Student: The target is a bacterial Fis family transcriptional regulator: MRNRLKNALSLMDCQTTESLISQFLPHCFSRSSLSALAVMVLSPRDNRLLSYSVDYAQPQVTTGLLDTDASDIRQPLVQVTFSRTPTCWENLSQGSHLEDSSLKTFIRGLPANTGIHGFPFCDHEGKPAGAICRLGTDLSHKEHEKGMTAIYYRIFCHHYGTLTRRMQIRTQNQQLHKLLQLAQEKERRLEAMMTHTMVTPALSQVSAPDLSGISDLTEALDRYESDILTYRMQADNDDLKEVATKLNMSKRALVYKLKKYGYLS

The starting nanobody is: QVQLVESGGGLVQAGGSLRLSCAASRSDFIVLLMGWYRQAPGKQRELVADIPEDGSTKYADSVKGRFTIARDNAKNTAYLQMNSLKPEDTAVYYCNAFVQADYSRQLWGQGTQVTVSS

Predicted structure:
């Protein structure tokens, strides 16, 4: 009793969901009369159920033997995972769709009347995350409801949720860090564009004007000239001599243009 | 409690038709998958047809083109139209449903006899 309880609590020391599964399966299977024991893990990115299993032929945890497409709603492993409640098939050769499935292949090495008793589990948000699947010929013995088996299953399900929460927090922190870096780069580029625009006259924008909307060439050129003159006058505090010198034009020509565009009365 | 209520079986001559129906006793449950299995004397139970919520039906090869499954999601009821019946279709037909609730489970009907005389 005390050694089994100590072993059950040690599941909480696992730092990854994979290590939790690898410790859980051999321990629980070796203390059972099951033909096999599996944990199915939902991979929503791939829309697949990924399997970890042990059986008499494979007492070490094996991956991939029961992998299946999570959209195959006829498959018992998919049904268990999304059922939200314990589910039982007493005999998989009756009432189950197994055509061309990994489950069909897997049970060929098991007794003909093999059934499944499945226990779905959720992530930290209450969403489907997987299932513990017991395979055997006499599943009316509800070992998961008695003694240390019940404790192991409850600790597994609880700690799995804890680990998924930890993984999500780490992912969110990484995403926030990346977003901050992108925002800082965007801000630096905007500051560079603003500095370039304020220091360099509007001529720096000639290389990228929107030409598709121009329907009157004279009007477009006058608008550009007006924008240049207005910008330079404001930048040099209305100093006509300084503006005329910098734009390489006569002071008289500058005054004429400023009056034309309404900057001077 | 949810139960499956089957009807529509009986005796029919070869080439004839029957329509089986299967209704969940309550309509407030979500039924993810409904279908029929059959078991002839001395044989194993086999899938005949099933239909999930999205209507993507599946049929056994032996009944393709002769049987049609449909469902009414509002009534949680499925129908199996069996046409061009053959003596080898003689079996007990069982309704099966996977019901999503606080306790999800597969439900089986009591079975209805279909007998096709030559």
């Amino acid at each position: 009793m005390r050694n089994r309880l100590k072993n059950a609590l040690s599941l909480m020391d696992c730092q990854t969901t994979e290590s939790l599964i690898s410790q859980f399966l051999p321990h629980c299977f070796s203390r059972s009369s099951l033909s096999a024991l599996a944990v199915m893990v939902l991979s929503p990115r791939d829309n697949r159920l990924l399997s970890y299993s042990v059986d008499y032929a494979q007492p070490q945890v094996t991956t991939g033997l029961l992998d299946t497409d999570a959209s195959d709603i006829r498959q018992p492993l998919v049904q268990v995972t999304f059922s939200r409640t314990p589910t039982c098939w007493e005999n998989l050769s009756q009432g189950s769709h197994l055509e061309d499935s990994s489950l069909k292949t897997f049970i060929r090495g098991l007794p003909a009347n093999t059934g499944i008793h499945g226990f779905p589990f959720c992530d930290h948000e209450g969403k489907p995350a997987g299932a513990i699947c017991r395979l055997g010929t006499d599943l009316s013995h509800k070992e998961h409801e008695k003694g240390m088996t019940a404790i192991y299953y409850r600790i597994f399900c609880h700690h799995y949720g804890t680990l998924t929460r930890r993984m999500q927090i780490r992912t969110q922190n990484q995403q926030l860090h990346k977003l901050l870096q992108l925002a800082q780069e965007k801000e630096r580029r905007l500051e560079a564009m603003m500095t370039h625009t304020m220091v360099t006259p509007a001529l720096s924008q000639v290389s990228a004007p929107d030409l598709s909307g121009i329907s009157d060439l004279t009007e477009a050129l006058d608008r550009y000239e007006s924008d240049i003159l207005t910008y330079r006058m404001q930048a040099d505090n209305d100093d006509l001599k300084e503006v005329a010198t910098k734009l390489n034009m006569s002071k008289r020509a500058l005054v004429y243009k400023l009056k034309k565009y309404g900057y001077l009365s | 409690q949810v139960q499956l209520v089957e009807s529509g079986g009986g005796l029919v001559q070869a080439g004839g038709s029957l329509r089986l129906s299967c209704a969940a006793s309550r309509s407030d449950f979500i039924v993810l998958l409904m279908g029929w299995y059959r078991q002839a004397p001395g044989k194993q139970r086999e899938l005949v047809a099933d239909i999930p919520e999205d209507g993507s039906t599946k049929y056994a090869d032996s009944v393709k083109g002769r049987f049609t499954i449909a469902r009414d999601n509002a009534k949680n009821t499925a129908y199996l139209q069996m046409n061009s019946l053959k003596p080898e279709d003689t079996a007990v037909y069982y309704c099966n449903a996977f019901v999503q609730a606080d306790y999800s489970r597969q439900l089986w009907g009591q079975g209805t006899q279909v007998t096709v005389s030559s």

Tutor: The structures and binding effects here may be plausible, but all are computed rather than measured.

Student: Numbering each chain sequentially, take the binder's threonine 57 to glutamine, lysine 58 to aspartate and glutamine 106 to tyrosine. Is this variant predicted to bind less well than the start?

Tutor: Yes, less well, and it has no reliable pose. In CDR2, Thr57 only grazed the target's Arg74, but Lys58 formed a salt bridge with the target's Glu99, which aspartate would probably repel. In CDR3, Gln106 hydrogen-bonded to the target's Trp89. No single replacement can be blamed.

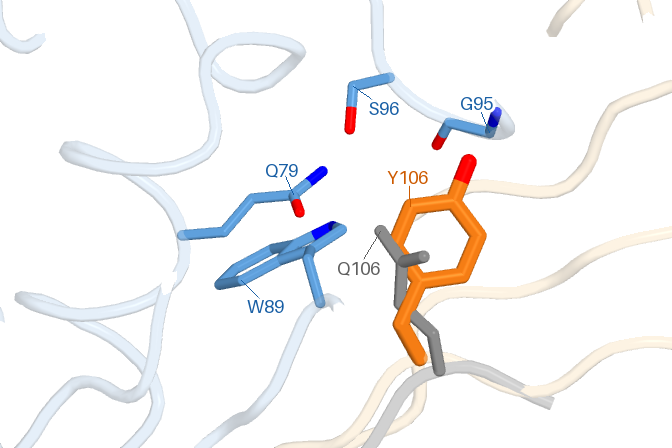
Glutamine 106 to tyrosine, overlaid on the earlier pose near the target's Trp89 and Gly95, with the old side chain gray, the new one orange and target residues blue. In every panel, a dashed line is a polar contact in that particular model; only those that persist from model to model count as bonds in the text.

Student: Does the tyrosine 103 to isoleucine variant lose predicted affinity?

Tutor: No, it gains affinity and becomes the best design so far. Tyr103, in CDR3, rested on the target's Pro86, whereas isoleucine lies against its His141. The binder's Arg105 also gains a salt bridge with the target's Glu90, so the smaller side chain may let the loop settle more favorably.

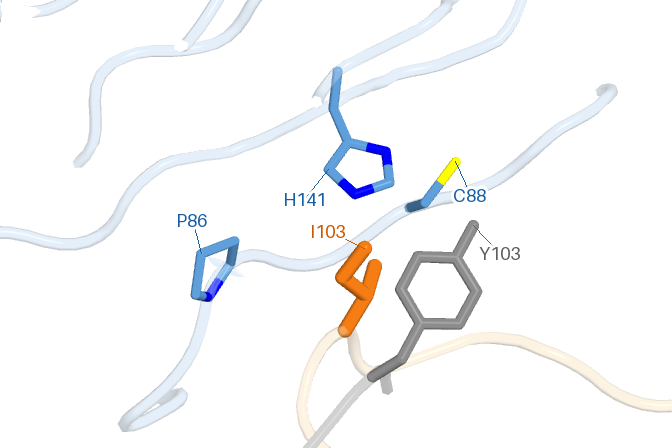
Tyrosine 103 to isoleucine, overlaid on the new pose near the target's Pro86, Cys88 and His141.

Student: Is modelled binding gained or reduced with arginine 105 to tyrosine?

Tutor: Greatly reduced, with no dependable placement of the binder. Tyrosine is uncharged and cannot keep the bridge to the target's Glu90, which may matter in this version of the loop.

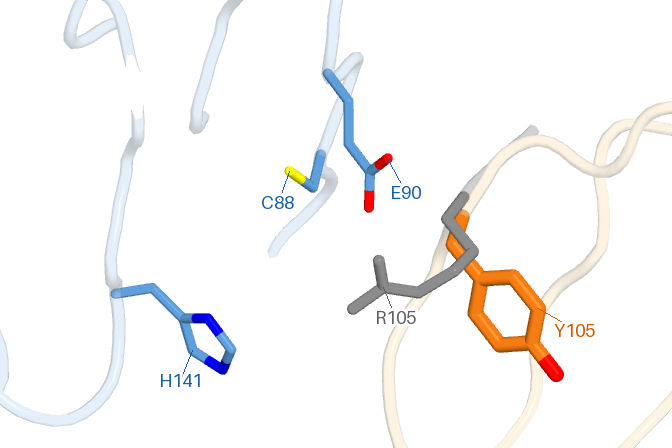
Arginine 105 to tyrosine, overlaid on the earlier pose near the target's Cys88, Glu90 and His141.

Student: Can you tell me whether leucine 32 to lysine, aspartate 102 to glutamate and glutamine 106 to asparagine together improve or worsen predicted binding?

Tutor: They improve it greatly, and all are carried forward. Position 32, in CDR1, has no consistent target contact either way, and 102 still just brushes the target's Thr85 and Pro86. Gln106 had been hydrogen-bonding to the backbone of the target's Gly95. The shorter Asn106 stays against Trp89 and bonds backbone to backbone with the target's Cys88. Pairing with that strand could explain the gain, though the replacement is not tested alone.

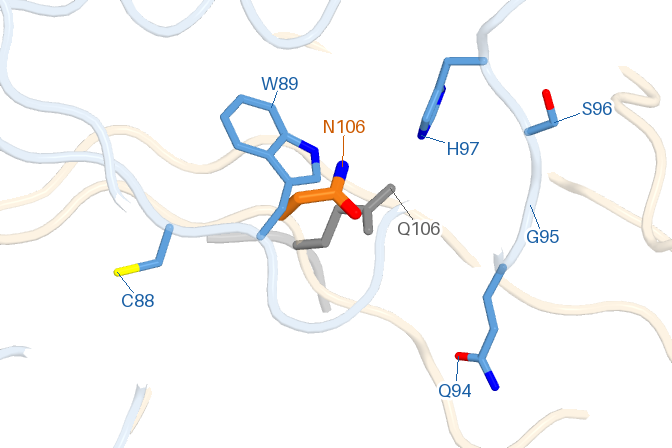
Glutamine 106 to asparagine, with the target's Cys88, Trp89 and Gly95.

Student: Are lysine 58 to arginine and asparagine 96 to aspartate expected to harm or help the complex?

Tutor: To harm it. Arg58 keeps the bridge to the target's Glu99 and adds a hydrogen bond to its His97 backbone, but brings positive charge close to its Arg74. In CDR3, Asn96 skimmed His97, while aspartate makes no lasting contact. Repulsion may outweigh the added bond, but either replacement could be responsible.

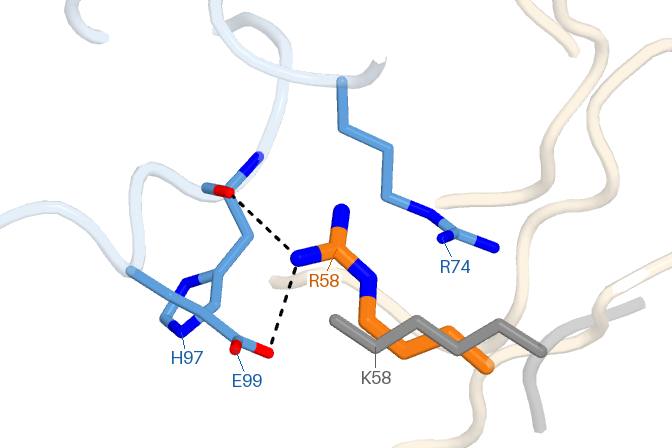
Lysine 58 to arginine, with the target's Arg74, His97 and Glu99.

Student: Quick sanity check on leucine 33 to phenylalanine, lysine 58 to arginine and arginine 105 to leucine: predicted gain, loss, or wash?

Tutor: A large loss, leaving no trustworthy pose. Leu33, in CDR1, and Lys58 both lay against the target's Arg74, which bulkier residues might crowd. Leucine at 105 also gives up a salt bridge, by now with the target's Glu143. These effects cannot be separated.

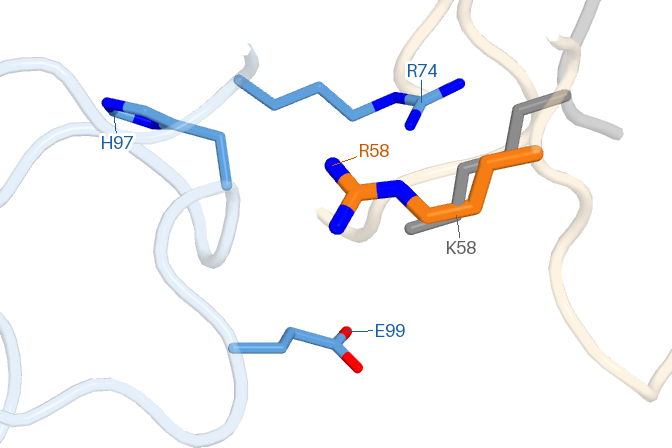
Lysine 58 to arginine, near the target's Arg74, His97 and Glu99.

Student: Is the serine 56 to leucine variant predicted to bind less well than the best design so far?

Tutor: No, about as well, so serine stays. This CDR2 position hydrogen-bonds to the target's Arg74 through its backbone, which leucine does too. Elsewhere, the binder's Gln100 gains a bond to the backbone of the target's Ser83, without evident benefit.

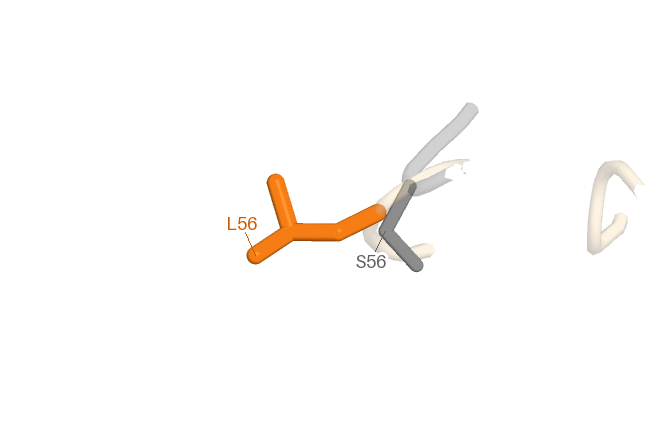
Serine 56 to leucine, with no target residue close enough to draw.

Student: Does the variant with asparagine 96 to tryptophan and isoleucine 103 to proline lose computed affinity?

Tutor: Yes, a great deal, and its pose is uncertain. Asn96 only lightly touched the target's His97, as Ile103 did its Thr85, Pro86 and Cys88, so lost contacts explain little. Tryptophan may be too large, or proline may restrict the loop beside the target's strand.

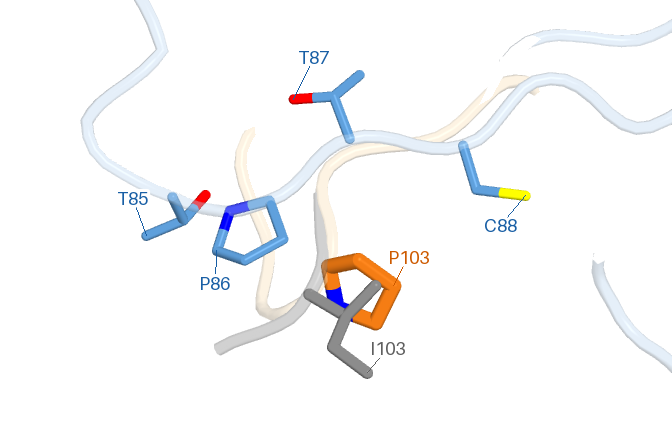
Isoleucine 103 to proline, near the target's Thr85, Pro86, Thr87 and Cys88.

Student: Is predicted binding gained or reduced with phenylalanine 98 to histidine?

Tutor: Reduced. Phe98, in CDR3, covered the target's Gln79, Thr87 and Trp89, while histidine keeps only Trp89. The smaller, more polar ring seems to fill this patch less well.

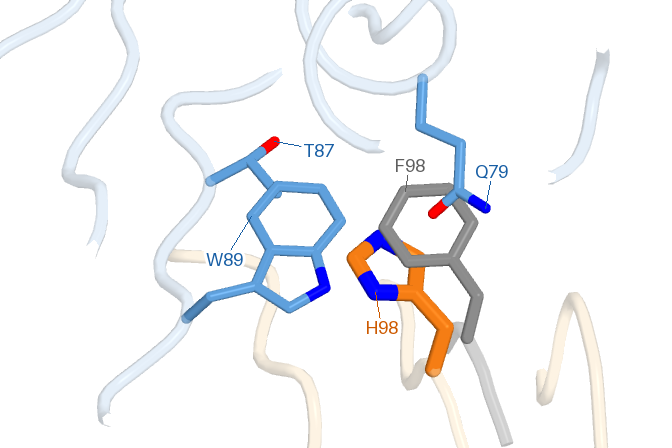
Phenylalanine 98 to histidine, with the target's Gln79, Thr87 and Trp89.

Student: Do alanine 101 to glycine and arginine 105 to tyrosine improve or worsen modelled binding?

Tutor: They improve it, making this the best design so far. Gly101 keeps alanine's backbone hydrogen bond to the target's Thr85. Position 105 trades its bridge with the target's Glu143 for packing against Cys88, and the bond from the binder's Gln100 to Ser83 appears again. The same tyrosine fared badly earlier, so context matters. Glycine's flexibility or the replacements adopted since then may accommodate it.

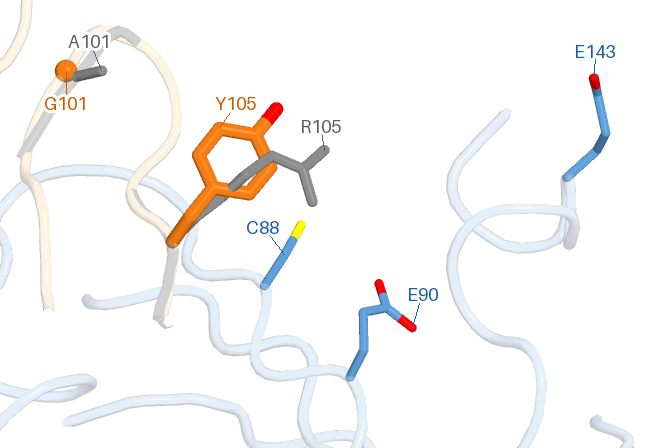
Arginine 105 to tyrosine and alanine 101 to glycine, with the target's Cys88, Glu90 and Glu143.

Student: Is serine 56 to arginine harmful or helpful to the predicted complex?

Tutor: Neither; it is roughly neutral and is not kept. The backbone bond to the target's Arg74 fades to a glancing contact, while the binder's framework Trp108 gains packing on the target's His97. As with leucine, the side chain at 56 seems to matter little.

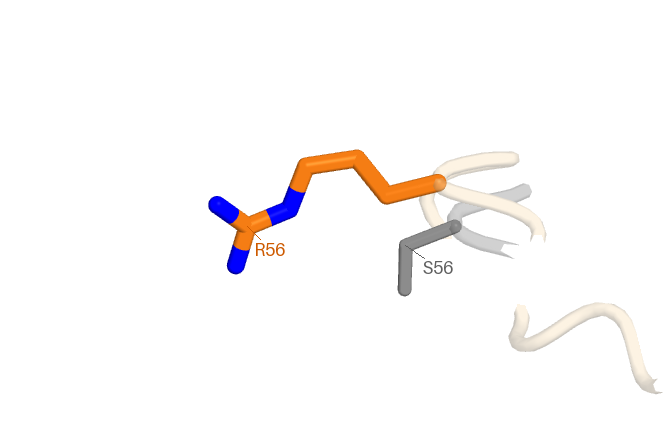
Serine 56 to arginine, with no target residue near enough to show.

Student: Quick check on serine 104 to asparagine: expected gain, loss, or wash?

Tutor: Loss. Ser104 hydrogen-bonded to the target's Thr85, paired with the backbones of Pro86 and Cys88, and lay against Thr87. With asparagine the binder takes a different pose, and this residue meets the target's Phe82 instead. Serine's small hydroxyl side chain probably suits that close approach to the strand.

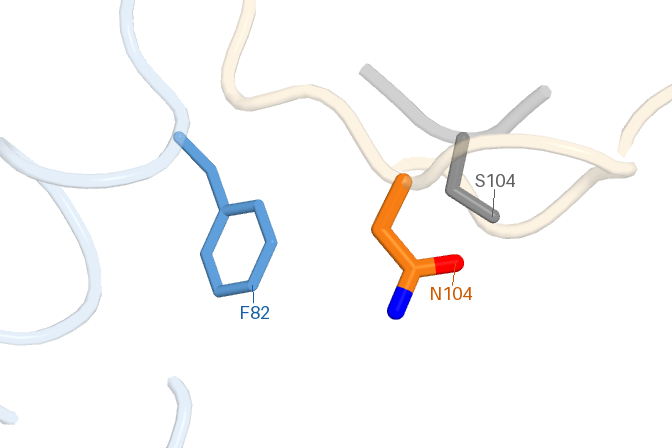
Serine 104 to asparagine, overlaid on the new pose beside the target's Phe82.

Student: Is the isoleucine 103 to phenylalanine variant predicted to bind less well than the best design so far?

Tutor: Yes, less well. Isoleucine made only light contact, whereas phenylalanine presses against the target's Pro86, Thr87, His117, His141 and His144. The binder's Phe98 gains contact with Trp89, but its Tyr105 moves from Cys88 to His141 and its Trp108 leaves Gln94. The ring may gain contacts by displacing its neighbors, which fits isoleucine's earlier advantage over tyrosine.

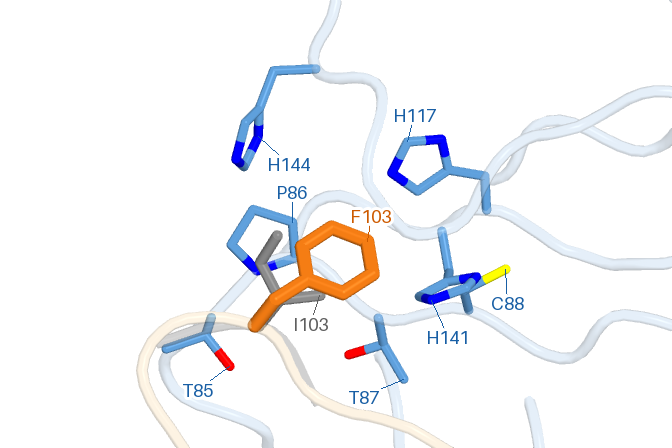
Isoleucine 103 to phenylalanine, with target residues including Pro86, His117, His141 and His144.

Student: Does the variant with asparagine 96 to aspartate and tyrosine 105 to isoleucine lose predicted affinity?

Tutor: Yes, by a wide margin. Asn96 by now hydrogen-bonds to the target's His97, and aspartate keeps that bond, but the binder's framework Tyr37 loses its own bond to His97. Isoleucine scarcely reaches the target's Cys88, where tyrosine packed. Either change could account for the drop.

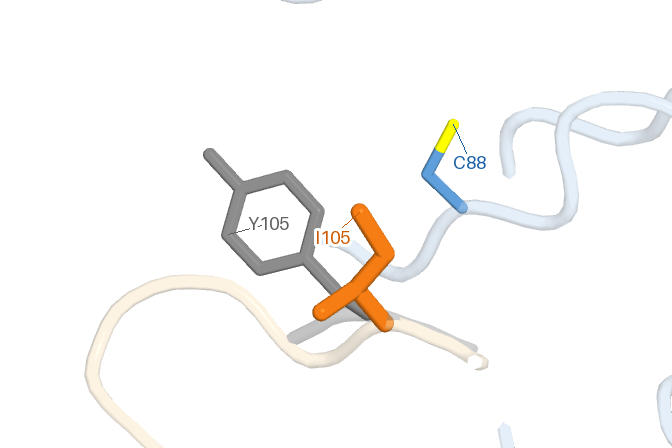
Tyrosine 105 to isoleucine, beside the target's Cys88.

Student: Which design is best overall, and what does this target want?

Tutor: The best carries Lys32, Gly101, Glu102, Ile103, Tyr105 and Asn106. It has a confidently modelled interface and is predicted to bind far better than the start: QVQLVESGGGLVQAGGSLRLSCAASRSDFIVKLMGWYRQAPGKQRELVADIPEDGSTKYADSVKGRFTIARDNAKNTAYLQMNSLKPEDTAVYYCNAFVQGEISYNLWGQGTQVTVSS

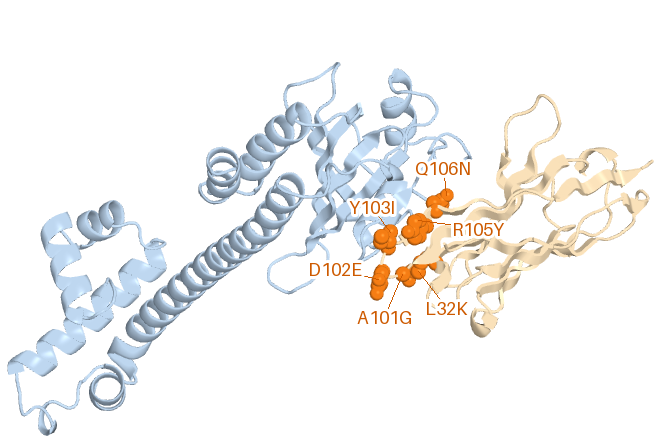
The final complex, with the target pale blue, the binder pale orange and side chains that differ from the start as orange spheres.

Tutor: The predictions favor a CDR3 that runs along the target from Thr85 to Trp89, with backbone hydrogen bonds from positions 101, 104 and 106. They prefer a small serine at 104, a hydrophobic phenylalanine at 98 and isoleucine over an aromatic ring at 103. Asn106 and Tyr105 fit the best design, though both arrived with other replacements and the tyrosine depends on context.

The target's Arg74 is held by the binder's Leu33, Lys58 and a salt bridge from Asp50, while position 56 tolerates varied side chains. The binder's Tyr37 and Asn96 hydrogen-bond to the target's His97, and its Trp108 covers Gln94 and Gly95.

The predictions argue against histidine at 98 and asparagine at 104. They also suggest caution with replacing Lys58 or Asn96, and with proline at 103 or an aliphatic residue at 105, although those losses all come from combined replacements.